User: How can an antibody grip a helical surface where greasy side chains lie among charged and polar ones that are costly to strip of water? The target is a DUF1507 family protein from Bacillaceae, and the binder is an Fv.

Target: MEEANVGIKARALNLLRNEANKIEYLLIVQKEKMEVPTRPMYEEILNTHIFGLSKTIDFVIRLKLVSESEGKEILLELERKLYKHINVS

Starting binder: VH: QVQLVESGGGSVQPGRSLRLSCEASGFTFSNSSMHWVRQPPGKGLEWVSSIGPYLDITAYADSVKGRFTISRDNARNSLYLQMNSLRLEDTAFYYCAKARSQYSSTGHDLAYWGQGTLVTVSS VL: QSVLTQPPSASGTPGQRVTISCSGSSSDSDDDLVYWYQQLPGTAPKLLIYRNHKRPSGVPDRFSGSRSGTSASLAISGLRSEDEADYYCAAVELDSDLTLVFGTGTKVTVL

Expert: It has to cover nonpolar surface while finding partners for the polar groups it buries. All structures and outcomes here are computed estimates, not measurements. Binder residues carry HC or LC, for heavy or light chain, and unprefixed residues are the target's. Numbering is sequential along each chain.

User: How does HC L55P, in CDR-H2, change the interaction?

Expert: It is predicted to weaken it. Neither the start nor this variant docks convincingly, so contacts cannot explain why. The start remains the running best.

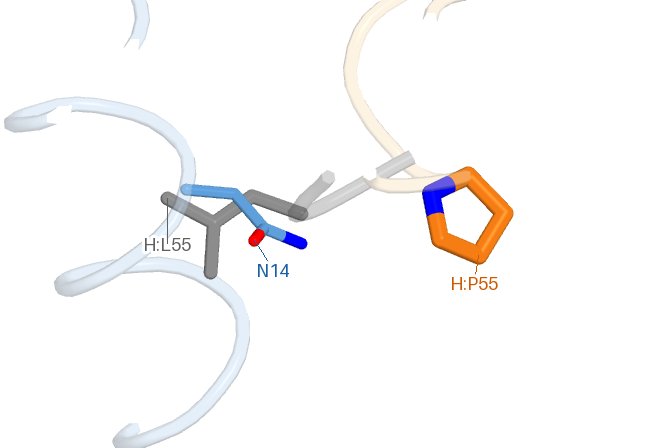
HC L55P near N14, with the old binder laid onto the new pose; the old side chain is gray, the new orange and the target blue. In every panel, a dashed line is a polar contact in that particular model; the discussion ignores those that don't recur across predictions.

User: Is LC Y35V, in CDR-L1, enhancing, neutral or detrimental?

Expert: Neutral, as modelled. Trading the ring for a small branched side chain leaves the placement uncertain, and the replacement is dropped.

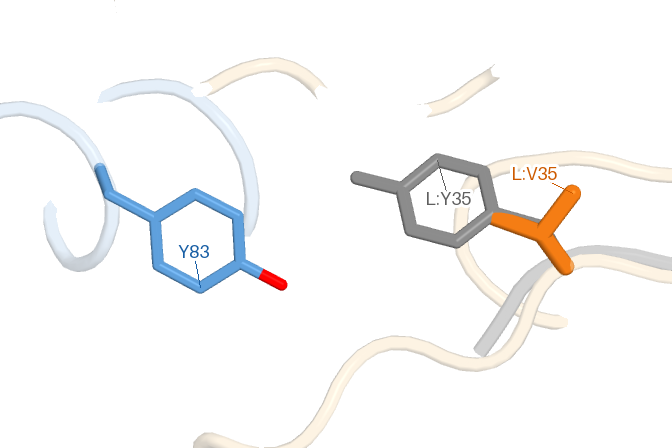
LC Y35V beside Y83.

User: What consequence does HC T106L, in CDR-H3, have?

Expert: Predicted binding becomes stronger. A credible pose emerges, with leucine against E79 and L82. A larger, wholly nonpolar side chain plausibly suits this surface better than threonine. This becomes the running best.

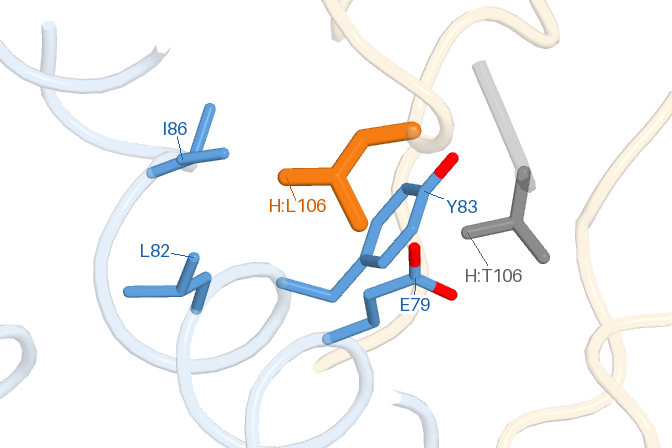
HC T106L among E79, L82, Y83 and I86.

User: With HC L55H, does the binder hold on more firmly?

Expert: No, far less firmly, by prediction. Leucine rests against S54, I57, D58, K72 and L75, and its backbone hydrogen-bonds to K72. With histidine, reliable docking disappears, perhaps because a flat, polar ring fits poorly there. Leucine stays.

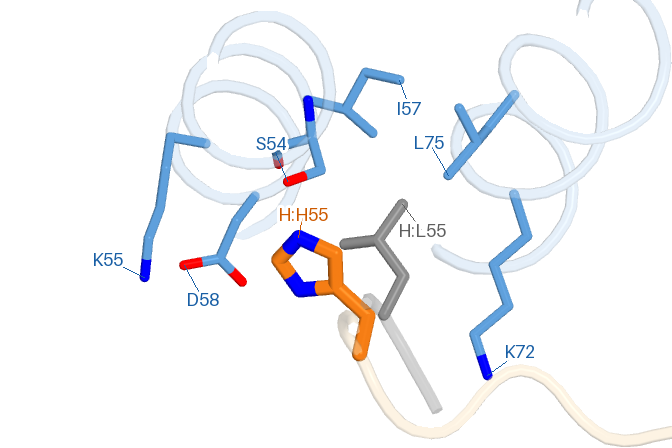
HC L55H laid onto the earlier pose, near I57, D58, K72 and L75.

User: How do HC Y54V, LC D31Q and LC L94W together change the interaction?

Expert: They are expected to leave it much the same, and none is kept. Valine gives up tyrosine's hydrogen bond to N47 and contact with I50 but reaches K55 and D58. Glutamine exchanges contact with K84 for a backbone bond to N87, while tryptophan keeps Y83 and loses K84. Gains and losses may cancel.

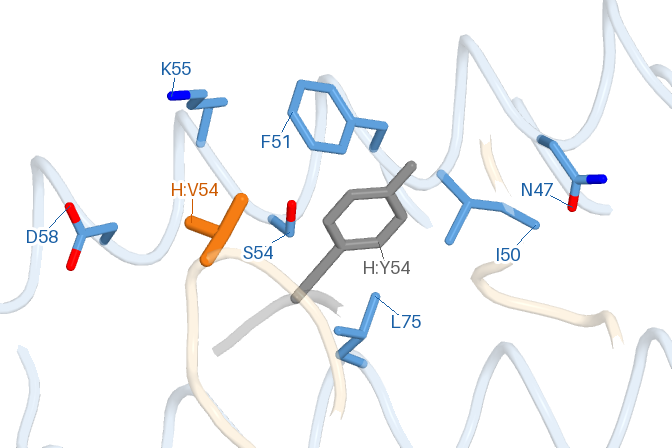
HC Y54V with N47, I50, F51, S54, K55 and D58.

User: How do you classify HC Y103E?

Expert: Strongly detrimental to computed affinity, so it is discarded. Tyrosine lies against N47 and bonds to it through the backbone, whereas the glutamate variant has no dependable placement. Repulsion from nearby E43 and E44 is one possible cause.

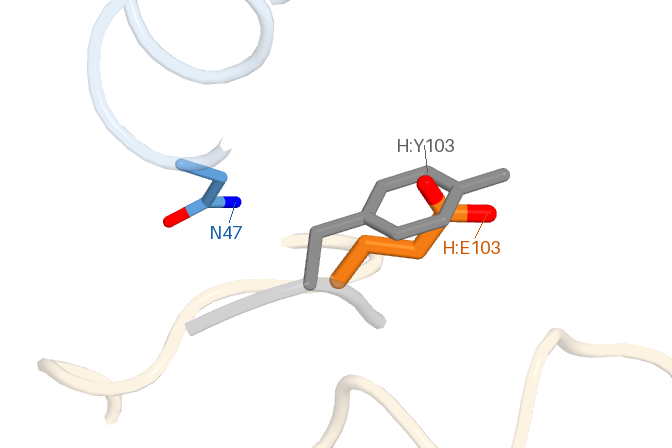
HC Y103E beside N47.

User: What does HC S105F do to binding?

Expert: Modelled binding becomes much stronger. Serine's hydrogen bond to E79 gives way to a ring nestled among E43, L46, N47, I50 and L82, probably filling a hydrophobic hollow that serine cannot. The backbones of HC L106 and HC G107 gain bonds to E79 and Y83 respectively, though the salt bridge from HC R100 to E43 is lost. This is the new running best.

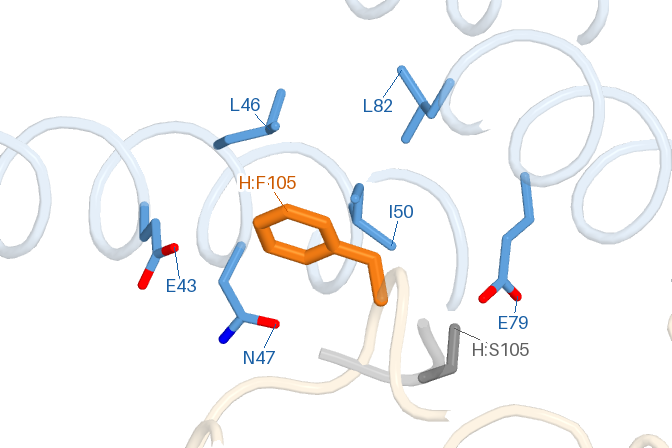
HC S105F among E43, L46, N47, I50, E79 and L82.

User: Does LC D32L give a firmer hold?

Expert: No, the predicted hold is about as firm as before. Aspartate only grazes N87, and leucine makes no lasting contact, so little seems at stake. The running best stands.

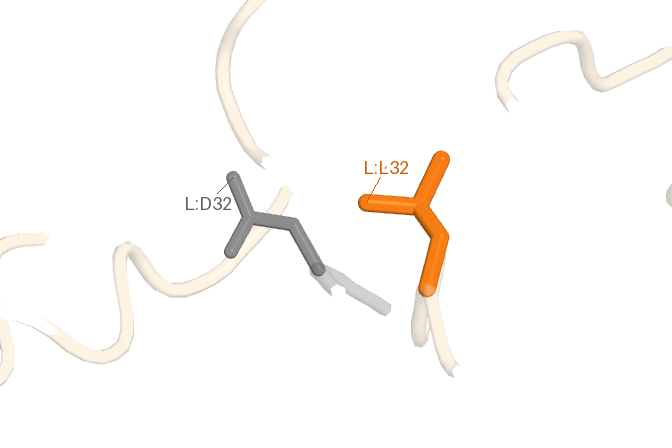
LC D32L, with no target residue close enough to draw.

User: How does combining HC Y103G, LC D32L and LC K54N alter the interaction?

Expert: It is predicted to strengthen it, and all three carry forward. Glycine sheds tyrosine's contacts with E43 and E44 and just brushes N47. LC position 32 only skims N87, and LC position 54 has no stable contact either way.

HC R100 regains its salt bridge, HC S104 bonds to E79, and the HC F105 backbone bonds to N47, although HC L106 loses E79 and L82. Glycine may let the loop settle differently, but this round cannot credit any single replacement.

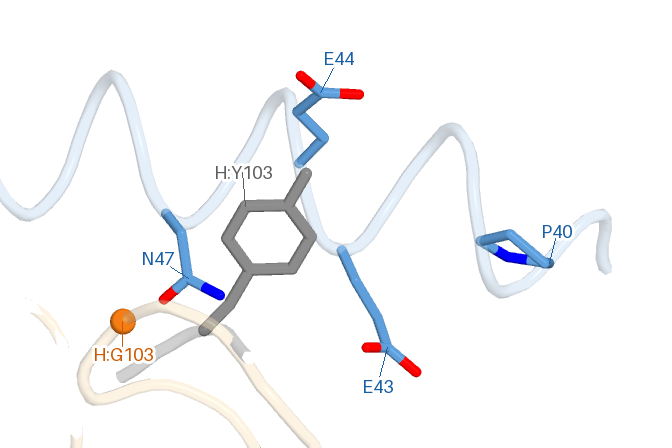
HC Y103G near P40, E43, E44 and N47.

User: Are HC F105H, LC L33F and LC N52Y jointly enhancing, neutral or detrimental?

Expert: Detrimental in the prediction, and none is kept. Histidine leaves phenylalanine's place among L46, I50, L82 and I86 for L75 and E79. LC F33 adds K84 to leucine's Y83 and N87, and LC Y52 leans more fully on N87. Vacating the hydrophobic patch may outweigh those gains.

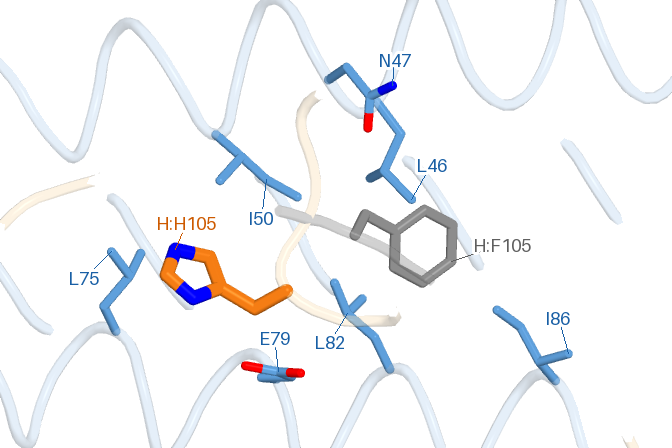
HC F105H with L46, I50, L75, E79, L82 and I86.

User: What follows for binding from LC D31Y?

Expert: Essentially nothing, as computed. Aspartate's backbone bond to N87 disappears and tyrosine finds no regular partner, suggesting that this bond is dispensable. Aspartate stays.

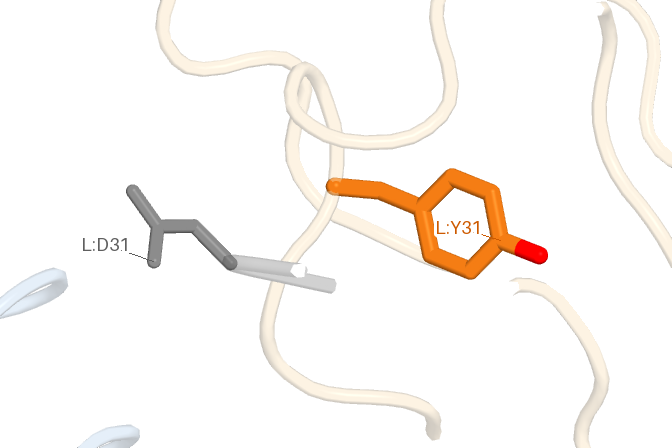
LC D31Y, with the old binder laid onto the new pose and no target residue close enough to draw.

User: Is the grip firmer with HC L55F?

Expert: No, it is expected to be far looser. Leucine's fit against I57, D58, K72 and L75 gives way to uncertain docking, so leucine stays. Phenylalanine is also nonpolar, which suggests that shape matters here as well as greasiness.

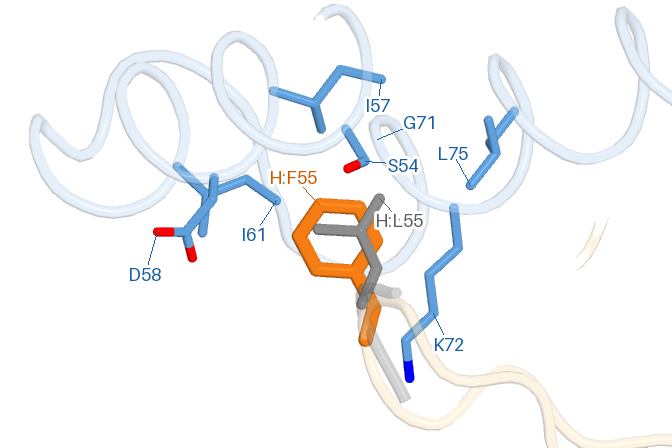
HC L55F near I57, D58, I61, G71, K72 and L75.

User: How do HC S104N, LC L33H and LC L98Y change the interaction?

Expert: They greatly weaken it in the model and are dropped. Asparagine loses serine's bonds to N47 and E79, and neighbouring HC F105 loses L46. Histidine adds hydrogen bonds to Y83, while tyrosine bonds to the backbone of L76 and R80 but gives up Y83. These new bonds may not repay a disturbed CDR-H3, though the causes cannot be separated.

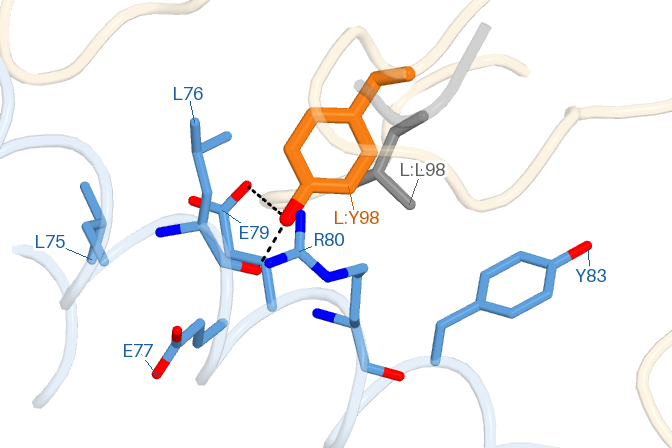
LC L98Y beside L76, E79, R80 and Y83.

User: Which class does LC L94I, in CDR-L3, fall into?

Expert: Neutral for predicted affinity. Isoleucine keeps leucine's contacts with Y83 and K84 and adds R80, which also forms a salt bridge with LC D97. The extra contacts bring no evident benefit, and leucine stays.

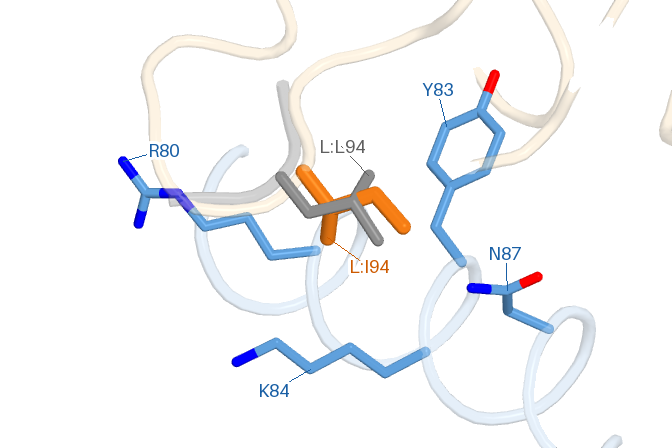
LC L94I with R80, Y83, K84 and N87.

User: What consequence does HC D56S have?

Expert: Modelled binding is about unchanged. Either side chain merely brushes K72, so the negative charge seems to contribute little. The running best stands.

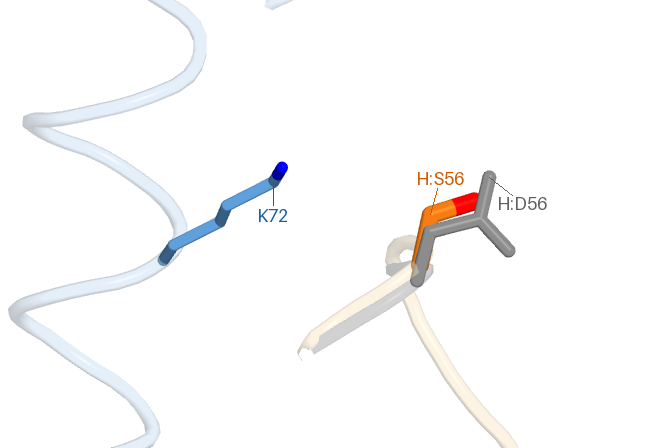
HC D56S beside K72.

User: With HC L55H, LC L32A and LC L33I, does the binder hold more tightly?

Expert: No, much less tightly, by prediction, and all are discarded. HC L55's contacts around I57, LC L33's with Y83 and N87, and LC L32's faint one with N87 give way to an unresolved pose. Histidine is the main suspect, since it has that effect alone in an earlier round.

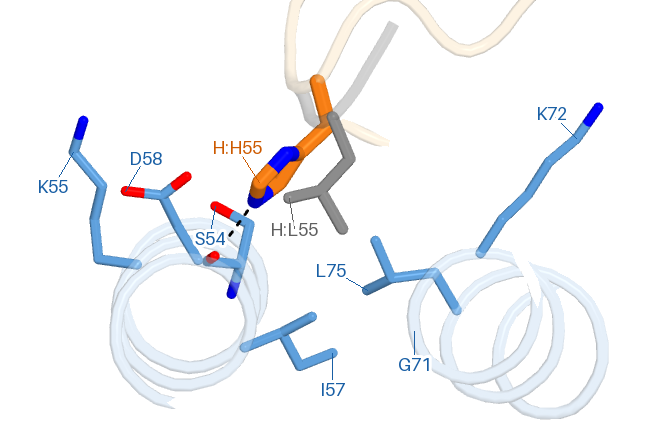
HC L55H near S54, I57, D58, K72 and L75.

User: How does LC S96F affect the interaction?

Expert: It is predicted to weaken it sharply. Serine's backbone bonds to R80, but phenylalanine's bonds to K22 in a shifted pose. HC R100 loses E43, and HC S104 loses N47 and E79. The ring may be too bulky for the original arrangement, and serine stays.

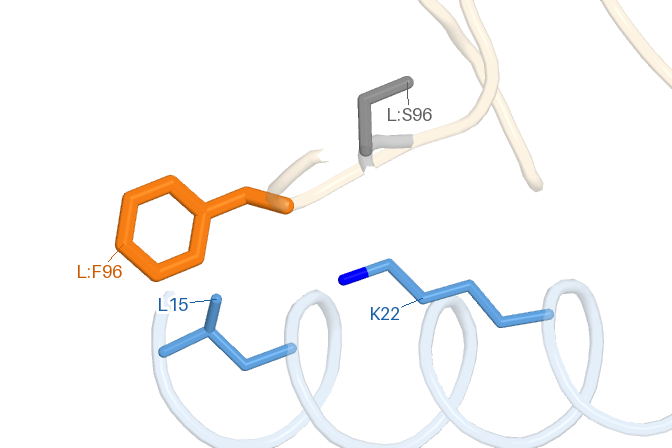
LC S96F near L15 and K22, with the old binder laid onto the new pose.

User: Is HC G107A enhancing, neutral or detrimental?

Expert: Strongly detrimental, as computed, so glycine stays. Its backbone bond to Y83 vanishes, and alanine makes no consistent contact. HC S104 and HC F105 also lose their backbone bonds to N47. The loop may need a turn that only glycine adopts easily, or may lack room for a methyl group.

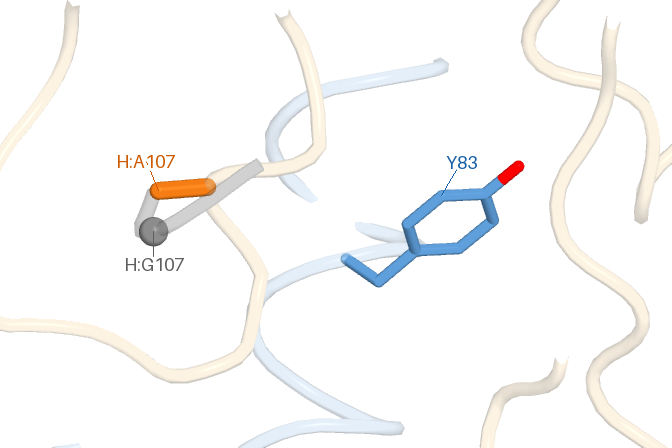
HC G107A beside Y83.

User: Which design comes out best overall?

Expert: The one carrying HC Y103G, HC S105F, HC T106L, LC D32L and LC K54N. It has a confidently modelled interface and is predicted to bind far better than the start.

Its sequence: VH: QVQLVESGGGSVQPGRSLRLSCEASGFTFSNSSMHWVRQPPGKGLEWVSSIGPYLDITAYADSVKGRFTISRDNARNSLYLQMNSLRLEDTAFYYCAKARSQGSFLGHDLAYWGQGTLVTVSS VL: QSVLTQPPSASGTPGQRVTISCSGSSSDSDDLLVYWYQQLPGTAPKLLIYRNHNRPSGVPDRFSGSRSGTSASLAISGLRSEDEADYYCAAVELDSDLTLVFGTGTKVTVL

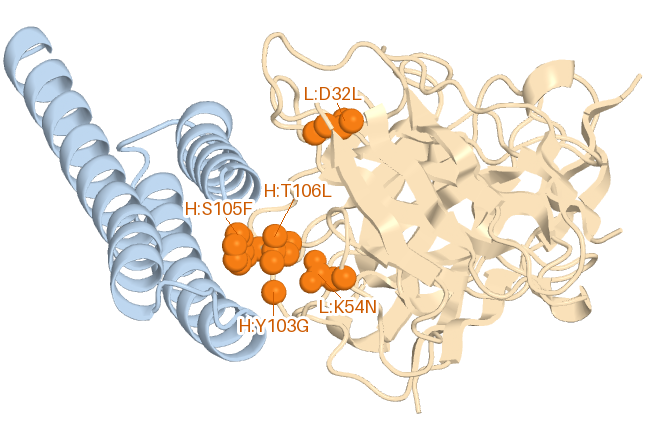
The final complex, with the target pale blue, the binder pale orange and side chains that differ from the start as orange spheres.

User: What does this target want from a binder?

Expert: The predictions favor well-fitted hydrophobic side chains supported by hydrogen bonds. In CDR-H3, that means phenylalanine at HC 105 against L46, I50, L82 and I86, leucine at HC 106, and glycine at HC 107 bonding to Y83. Around them, HC S104 engages N47 and E79, while HC R100 and LC R51 pair with E43. In CDR-H2, HC 55 prefers leucine to proline, histidine or phenylalanine. LC L33, LC L94 and LC L98 surround Y83, and small LC S96 bonds to R80.

LC positions 31, 32 and 94 and HC 56 tolerate the replacements tried, with no gain on their own. The predictions argue against glutamate at HC 103, a bulky ring at HC 55 or LC 96, and even an added methyl at HC 107.